# Substitutions in a nanobody designed against a Campylobacterota nucleotidyltransferase domain protein

The starting design is a nanobody (VHH) with no reliably predicted position on its target, a polymerase beta nucleotidyltransferase domain-containing protein from Campylobacterota. All structures and outcomes here are computed, not measured in the laboratory.

Target sequence, possibly a single domain of the protein: MINKNIIIQELKNIKPLYEKEGIILVGLFGSYAQDKQHQFSDIDIAYKMDYKKFSQKYKDGFSKLLRIDAIKNELTDRFKTRVDLVPDENKKLFDRLLYV

Starting design: QWQLVESGGGLVQAGGSLRLSCTASGRIPNFAGTGWYRQTAGNEREWVAFILASGIINYADSVKGRFTISRDNAKNTVYLQMNSLKPEDTAVYYCARAKYVPSDPSFDYYWGQGTPVTVSS

Predicted complex (target, then binder):
């Protein structure tokens, strides 16, 4: 079973790729960050948006969320486990955030 | 290849309601979501609402609480229920359907021809 150390290392490896389009991977939280995951647990990843950079290609709310959903799918394929991407705007959601 | 048919537009008095429909003529491979846009003369198209294939829904601030997006997958149709209409809602409304491009991190968008909505005071 994939664990938090493997996830964090892979997120660090790919972080620069998404930063080029304006999506900044911040860290891992949730059950995988706390070693409480089971076979149906989602990998919960916090992100930030560089609004100016991301808006260069994705001009409106529809196109932006379409791209975020596509990134979620790319990460799900990479980890072979469902990934949830959550904006880094509410620190209460990120108890025990492991930074990348 | 796929045709999108919008319907349900027309003339309505302020405070009234309309329901727009967007029906696709066939299955859309790699379907990502449906968005509604509107446009007045001389302006860029403005995003109004969307529903992703996953079921995630959102609205522009100007229509929250008044407009509701929904879908009927059996009919390949997305609806926009527009209530409490105001004169500033007057526009041509466009349905856009998006699909993922597997070899490119972009999307192909397919647009309807638009359905005019006029809200009189």
């Amino acid at each position: 079973m994939i664990n938090k150390n493997i996830i964090i290392q892979e997120l660090k490896n790919i972080k620069p790729l998404y930063e080029k389009e304006g999506i900044i991977l911040v860290g891992l939280f949730g059950s995988y960050a706390q070693d409480k995951q089971h076979q149906f647990s989602d990998i919960d990843i916090a992100y930030k948006m560089d609004y100016k950079k991301f808006s260069q290609k994705y001009k409106d709310g529809f196109s932006k969320l379409l791209r975020i959903d596509a990134i979620k799918n790319e990460l799900t394929d990479r980890f072979k486990t469902r990934v949830d991407l959550v904006p880094d705007e509410n620190k209460k959601l990120f108890d025990r955030l492991l930074y990348v | 290849q796929w045709q999108l048919v919008e319907s349900g537009g027309g003339l309505v008095q302020a405070g009234g309601s309309l329901r727009l429909s967007c029906t696709a003529s066939g299955r859309i491979p790699n379907f990502a979501g449906t968005g509604w846009y509107r446009q007045t003369a001389g302006n860029e198209r403005e995003w109004v609402a969307f529903i992703l294939a996953s079921g995630i829904i959102n609205y522009a601030d100007s229509v929250k609480g008044r407009f509701t997006i929904s879908r009927d997958n059996a009919k390949n149709t997305v609806y926009l229920q527009m209530n409490s209409l105001k004169p500033e809602d007057t526009a041509v409304y466009y349905c856009a359907r998006a699909k993922y491009v597997p070899s490119d991190p972009s999307f192909d968008y397919y647009w309807g021809q638009g359905t005019p909505v006029t809200v009189s005071s």

Residues are numbered sequentially along each chain, not by an antibody scheme. Each trial alters the binder in the best design so far and is compared with that design.

## Trial 1: I28T+L52F

I28T+L52F ranks lower than the starting design. It makes CDR1 position 28 smaller and more polar while placing an aromatic ring in CDR2. Neither design docks reliably, so contacts cannot explain the result.

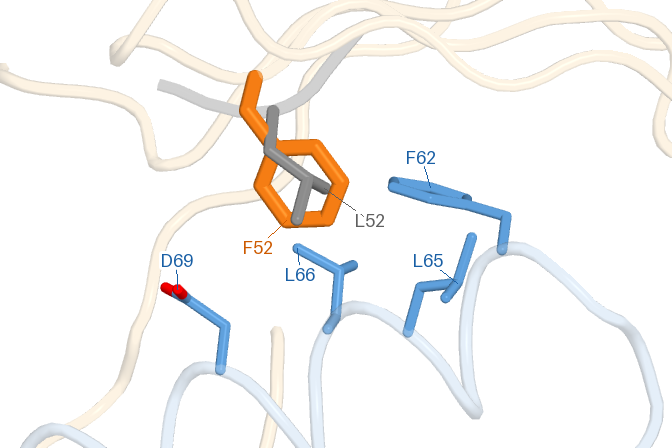
L52F, with the old side chain in gray, the new one in orange and target Phe62, Leu65, Leu66 and Asp69 in blue. Only one of the repeated predictions is pictured each time, with dashes for its possible hydrogen bonds; the text follows the consensus of the predictions, so the two can differ.

## Trial 2: T34S+Y100K

T34S+Y100K is predicted to be harmful. Binder Thr34 in CDR1 loses a methyl group, and Tyr100 in CDR3 trades its ring for a flexible, positively charged chain. Placement remains uncertain, and the two effects cannot be separated.

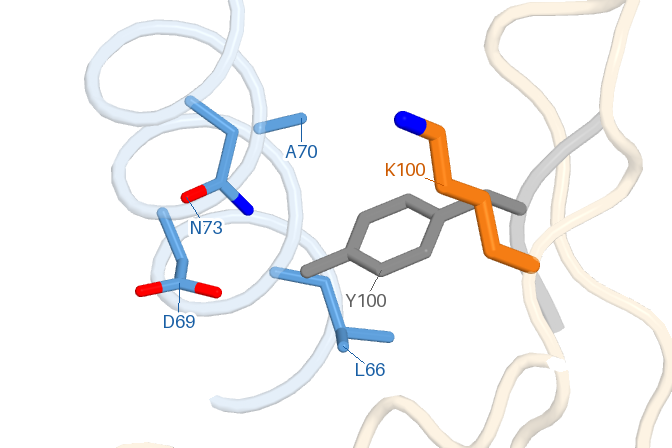
Y100K with target Leu66, Asp69, Ala70 and Asn73.

## Trial 3: F107L

With F107L, the design ranks lower. This CDR3 position stays hydrophobic but exchanges a flat ring for a smaller, branched side chain. No dependable interface exists before or after to show why that matters.

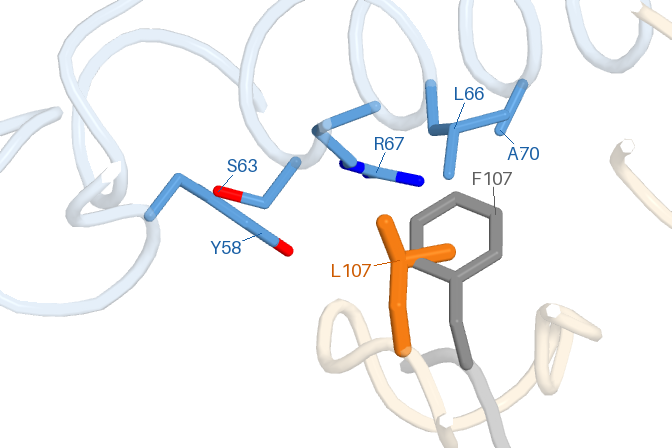
F107L with target Tyr58, Ser63, Leu66, Arg67 and Ala70.

## Trial 4: A98L

A98L also ranks lower. Leucine adds bulk near the base of CDR3 and might crowd the loop, although the docking is too uncertain to confirm this.

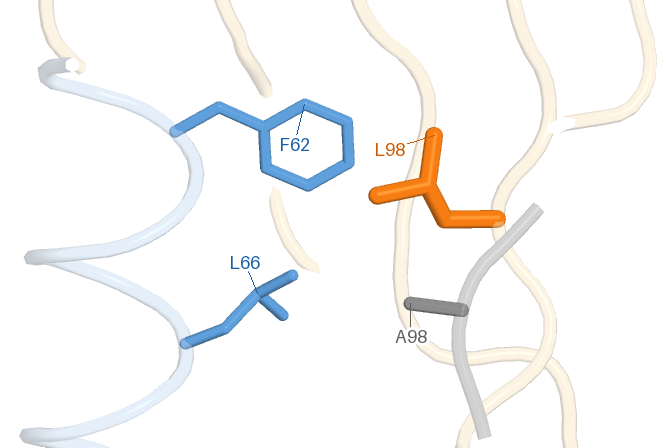
A98L with target Phe62 and Leu66.

## Trial 5: A32R+G33Y

A32R+G33Y is predicted to be harmful. Two very small CDR1 residues become large, adding a positive charge and removing glycine's backbone freedom. Either change could disturb the loop, and the binder still finds no settled position.

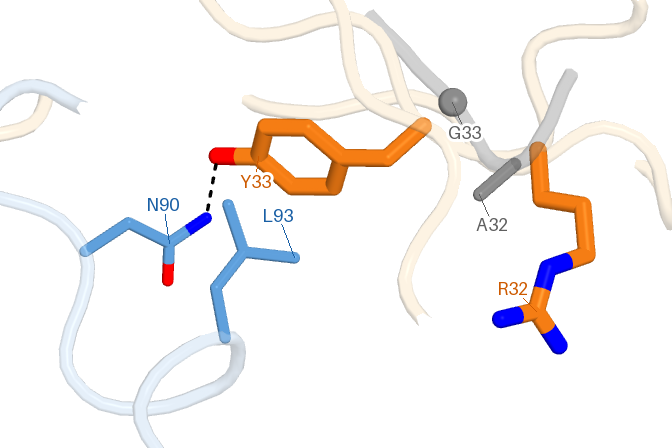
A32R+G33Y with target Asn90 and Leu93, the old binder overlaid on the new pose.

## Trial 6: G33K+A96D

The G33K+A96D variant ranks lower. It puts a positive charge in CDR1 and a negative one at the start of CDR3. The latter site usually faces inward in nanobodies, where a charge could be costly, but there are no trustworthy contacts to interpret.

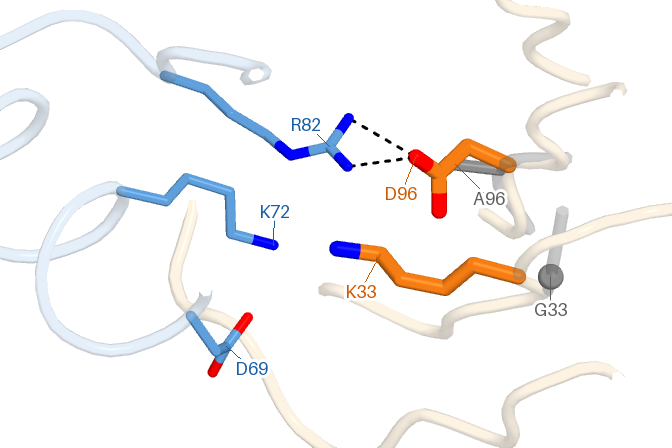
G33K+A96D with target Asp69, Lys72 and Arg82, the old binder overlaid on the new pose.

## Trial 7: A32L+G35P

A32L+G35P, both in CDR1, is predicted to be harmful. Leucine adds hydrophobic bulk, while proline restricts the backbone and may disrupt the strand leaving the loop. The binder's placement stays unresolved.

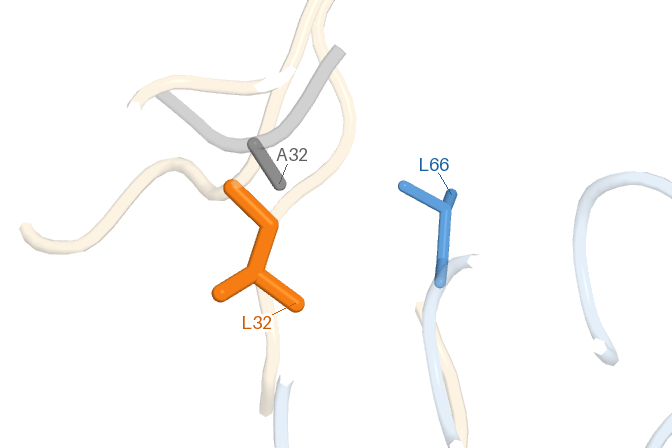
A32L with target Leu66.

## Trial 8: T34F

T34F ranks lower, leaving the starting design as the best design so far. A large ring replaces a small, branched, polar side chain and may fit poorly within CDR1. Neither model offers reliable contacts to test that idea.

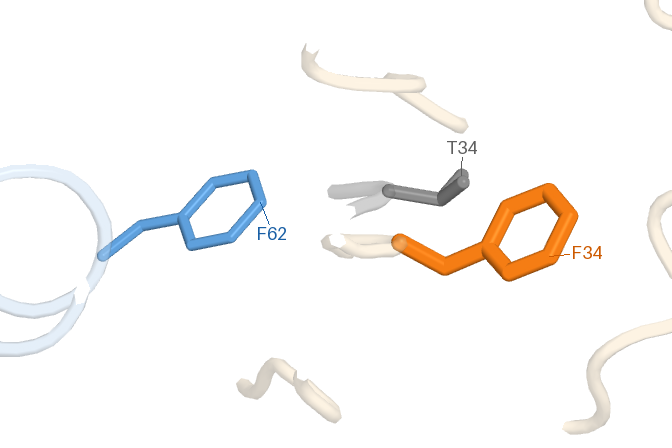
T34F with target Phe62.

## Trial 9: P105A

P105A ranks higher and is carried forward. The previously unplaced binder now adopts a defined pose, with the backbone of Ala105 in CDR3 hydrogen bonding to Tyr58 in a target loop. Replacing proline frees a backbone amide and relaxes a conformational restraint, which plausibly lets CDR3 shape itself to the target.

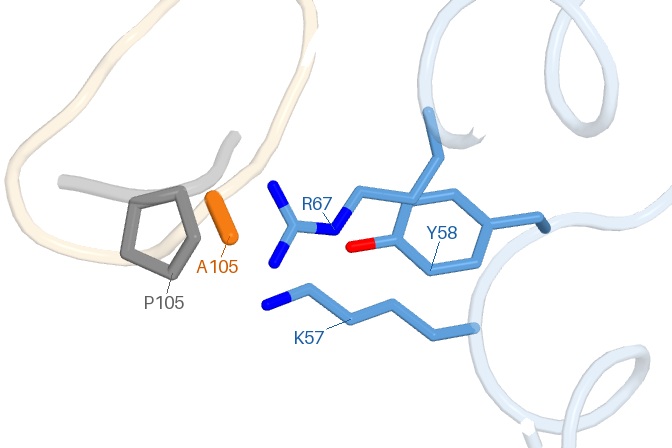
P105A with target Lys57, Tyr58 and Arg67.

## Trial 10: F50V+V101I

F50V+V101I is predicted to be helpful, and both substitutions are kept. In CDR2, Phe50 lies against target Gly61, Phe62 and Leu65, whereas the smaller Val50 meets only Phe62. Binder Ile56 now reaches target Leu65. CDR3 position 101 makes no consistent target contact as either valine or isoleucine.

The ranking improves even though binder Tyr100 loses its hydrogen bond to target Arg67 and its contact with Ala70, and binder Asp104 loses a backbone hydrogen bond to target Lys57. Less bulk at position 50 may let CDR2 settle better on the hydrophobic helical surface, but neither substitution is tested alone.

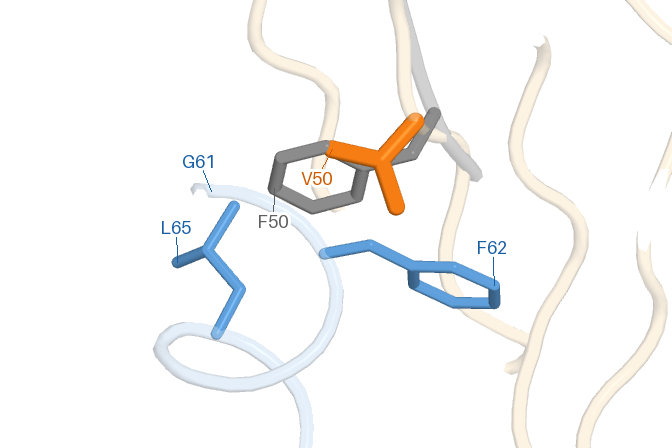
F50V with target Gly61, Phe62 and Leu65.

## Trial 11: Y109H

Y109H ranks lower and is dropped. Tyr109 in CDR3 rests against target Phe62 and Leu66, while histidine retains only Phe62. Binder Leu52 also loses contact with target Phe62. The smaller, more polar ring probably covers this hydrophobic patch less well.

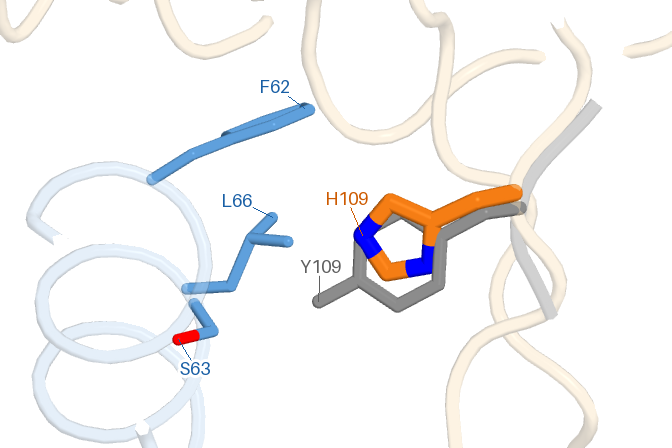
Y109H with target Phe62, Ser63 and Leu66.

## Trial 12: L52M

L52M ranks higher and joins the best design so far. Leucine and methionine at this CDR2 position touch the same target residues: Phe62, Leu65, Leu66 and Asp69. Elsewhere, binder Phe107 gains contact with target Ala70. Because the partners of position 52 are unchanged, the likely benefit is fit, with methionine's flexible, unbranched chain following the helical surface more closely.

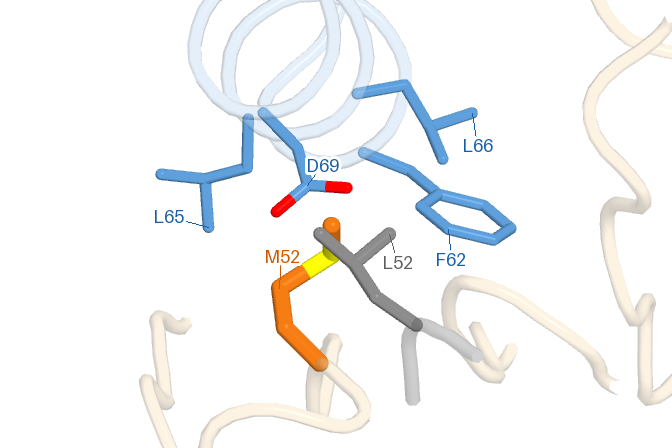
L52M with target Phe62, Leu65, Leu66 and Asp69.

## Trial 13: G33T+F107Y

G33T+F107Y is predicted to be very harmful and is discarded. Beforehand, Gly33 in CDR1 grazes target Phe62, and Phe107 in CDR3 sits against target Leu66 and Ala70. Afterward, the binder has no reliable pose. Threonine may crowd the space near Phe62, or tyrosine's hydroxyl may be unwelcome on a nonpolar surface; the trial cannot distinguish these possibilities.

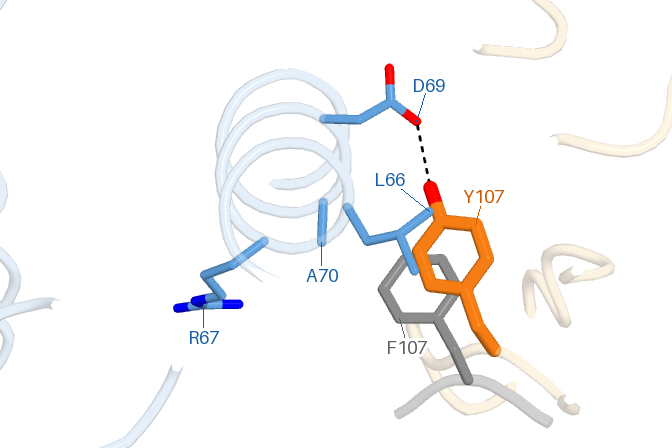
F107Y with target Leu66, Arg67, Asp69 and Ala70.

## Trial 14: M52F

M52F ranks far lower, so methionine stays. Phenylalanine keeps contact with target Leu65, Leu66 and Asp69 but loses Phe62. The surrounding interface also shifts: binder Trp47 moves from target Asp60 to Phe62 and Leu65, binder Asn58 takes over from Ile56 against target Leu65, and binder Phe107 leaves target Ala70. The rigid ring appears to force a poorer seating, suggesting that position 52 depends on shape as well as hydrophobicity.

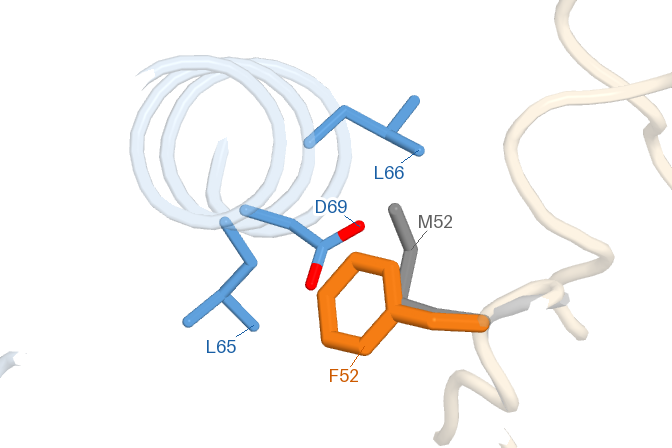
M52F with target Leu65, Leu66 and Asp69, the old binder overlaid on the new pose.

## Trial 15: N58M

N58M is predicted to be harmless, ranking about the same, and is not carried forward. Asn58 in CDR2 only brushes target Leu65, whereas methionine lies against Gly61 and Leu65. The added contact brings no clear benefit, perhaps because ordering a flexible side chain offsets the gain.

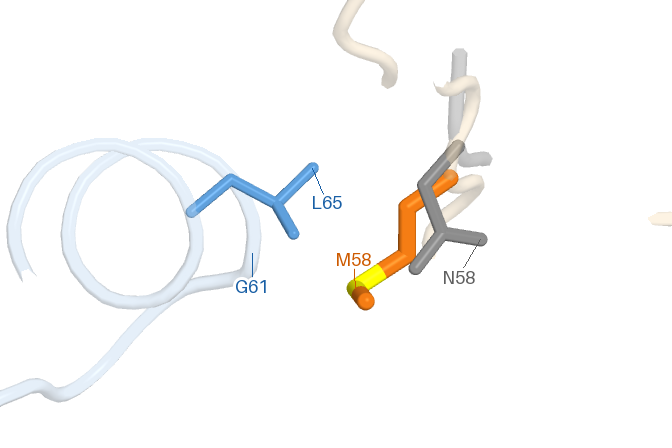
N58M with target Gly61 and Leu65.

## Trial 16: T34L

With T34L, the design ranks far lower, and threonine is retained. Binder Thr34 makes only marginal contact with target Phe62, yet the leucine variant loses its defined pose. So slight a contact hardly explains the drop. Threonine may instead support the shape of CDR1, consistent with the lower ranks of T34F and the pair containing T34S.

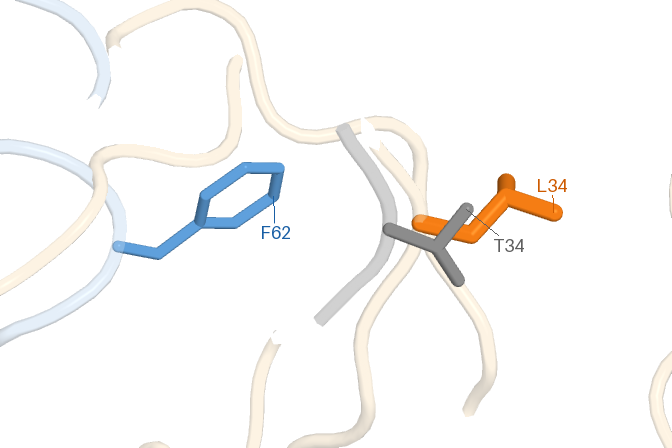
T34L with target Phe62, the variant overlaid on the earlier design's pose.

## Trial 17: F107L

F107L ranks higher and is kept. Binder Phe107 contacts target Leu66 and Ala70; leucine keeps Leu66 and exchanges Ala70 for Tyr58 and Ser63. Binder Tyr100 now packs against target Arg67 and regains its hydrogen bond to it, while the backbone of binder Ala105 bonds to target Lys57. Binder Tyr109 loses contact with target Leu66.

The smaller side chain seems to let CDR3 reseat. The same substitution ranks lower in trial 3, suggesting that its benefit depends on the interface established by the intervening changes.

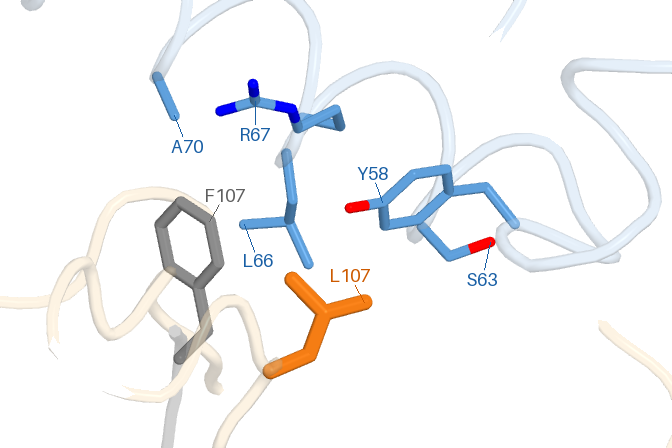
F107L with target Tyr58, Ser63, Leu66, Arg67 and Ala70.

## The final design

The best design overall carries F50V+L52M+V101I+P105A+F107L. It ranks far higher than the start and has a confidently predicted interface.

Final sequence: QWQLVESGGGLVQAGGSLRLSCTASGRIPNFAGTGWYRQTAGNEREWVAVIMASGIINYADSVKGRFTISRDNAKNTVYLQMNSLKPEDTAVYYCARAKYIPSDASLDYYWGQGTPVTVSS

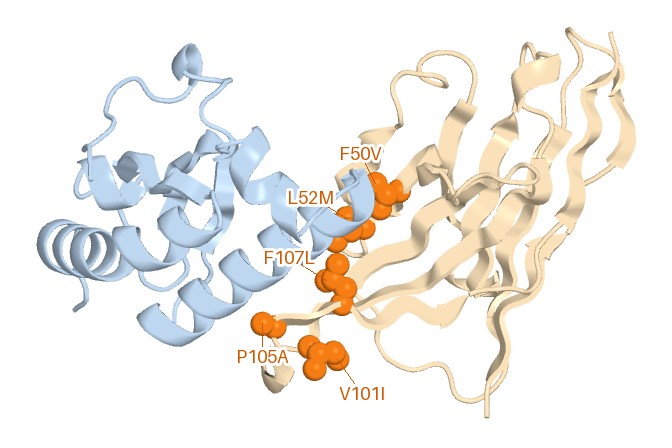
The final complex, with the target in pale blue, the binder in pale orange and side chains that differ from the start as orange spheres.

## What this target wants from a binder

The predictions favor closely fitted hydrophobic coverage of the helical patch formed by target Phe62, Leu65 and Leu66. CDR2 supplies compact Val50, flexible Met52 and aliphatic Ile56. CDR3 contributes small Ala98, aromatic Tyr109 and, once the pose is established, Leu107.

Polar contacts border this patch. In the binder framework, Tyr37 hydrogen bonds to target Asp60 and touches Phe62, while Trp47 lies against target Asp60 and Gly61. In CDR3, Tyr100 provides both packing and a hydrogen bond at target Arg67. Alanine is favored over proline at binder position 105, whose backbone bonds to target Lys57.

Within the binder, the predictions disfavor phenylalanine at 52, histidine at 109, larger hydrophobic residues at 34 and, at least in the starting design, leucine at 98. They also lean toward keeping Gly33, although it is only ever replaced alongside another residue. Overall, they favor side chains that fit the target surface and suit their neighbors over those that simply add bulk or contact.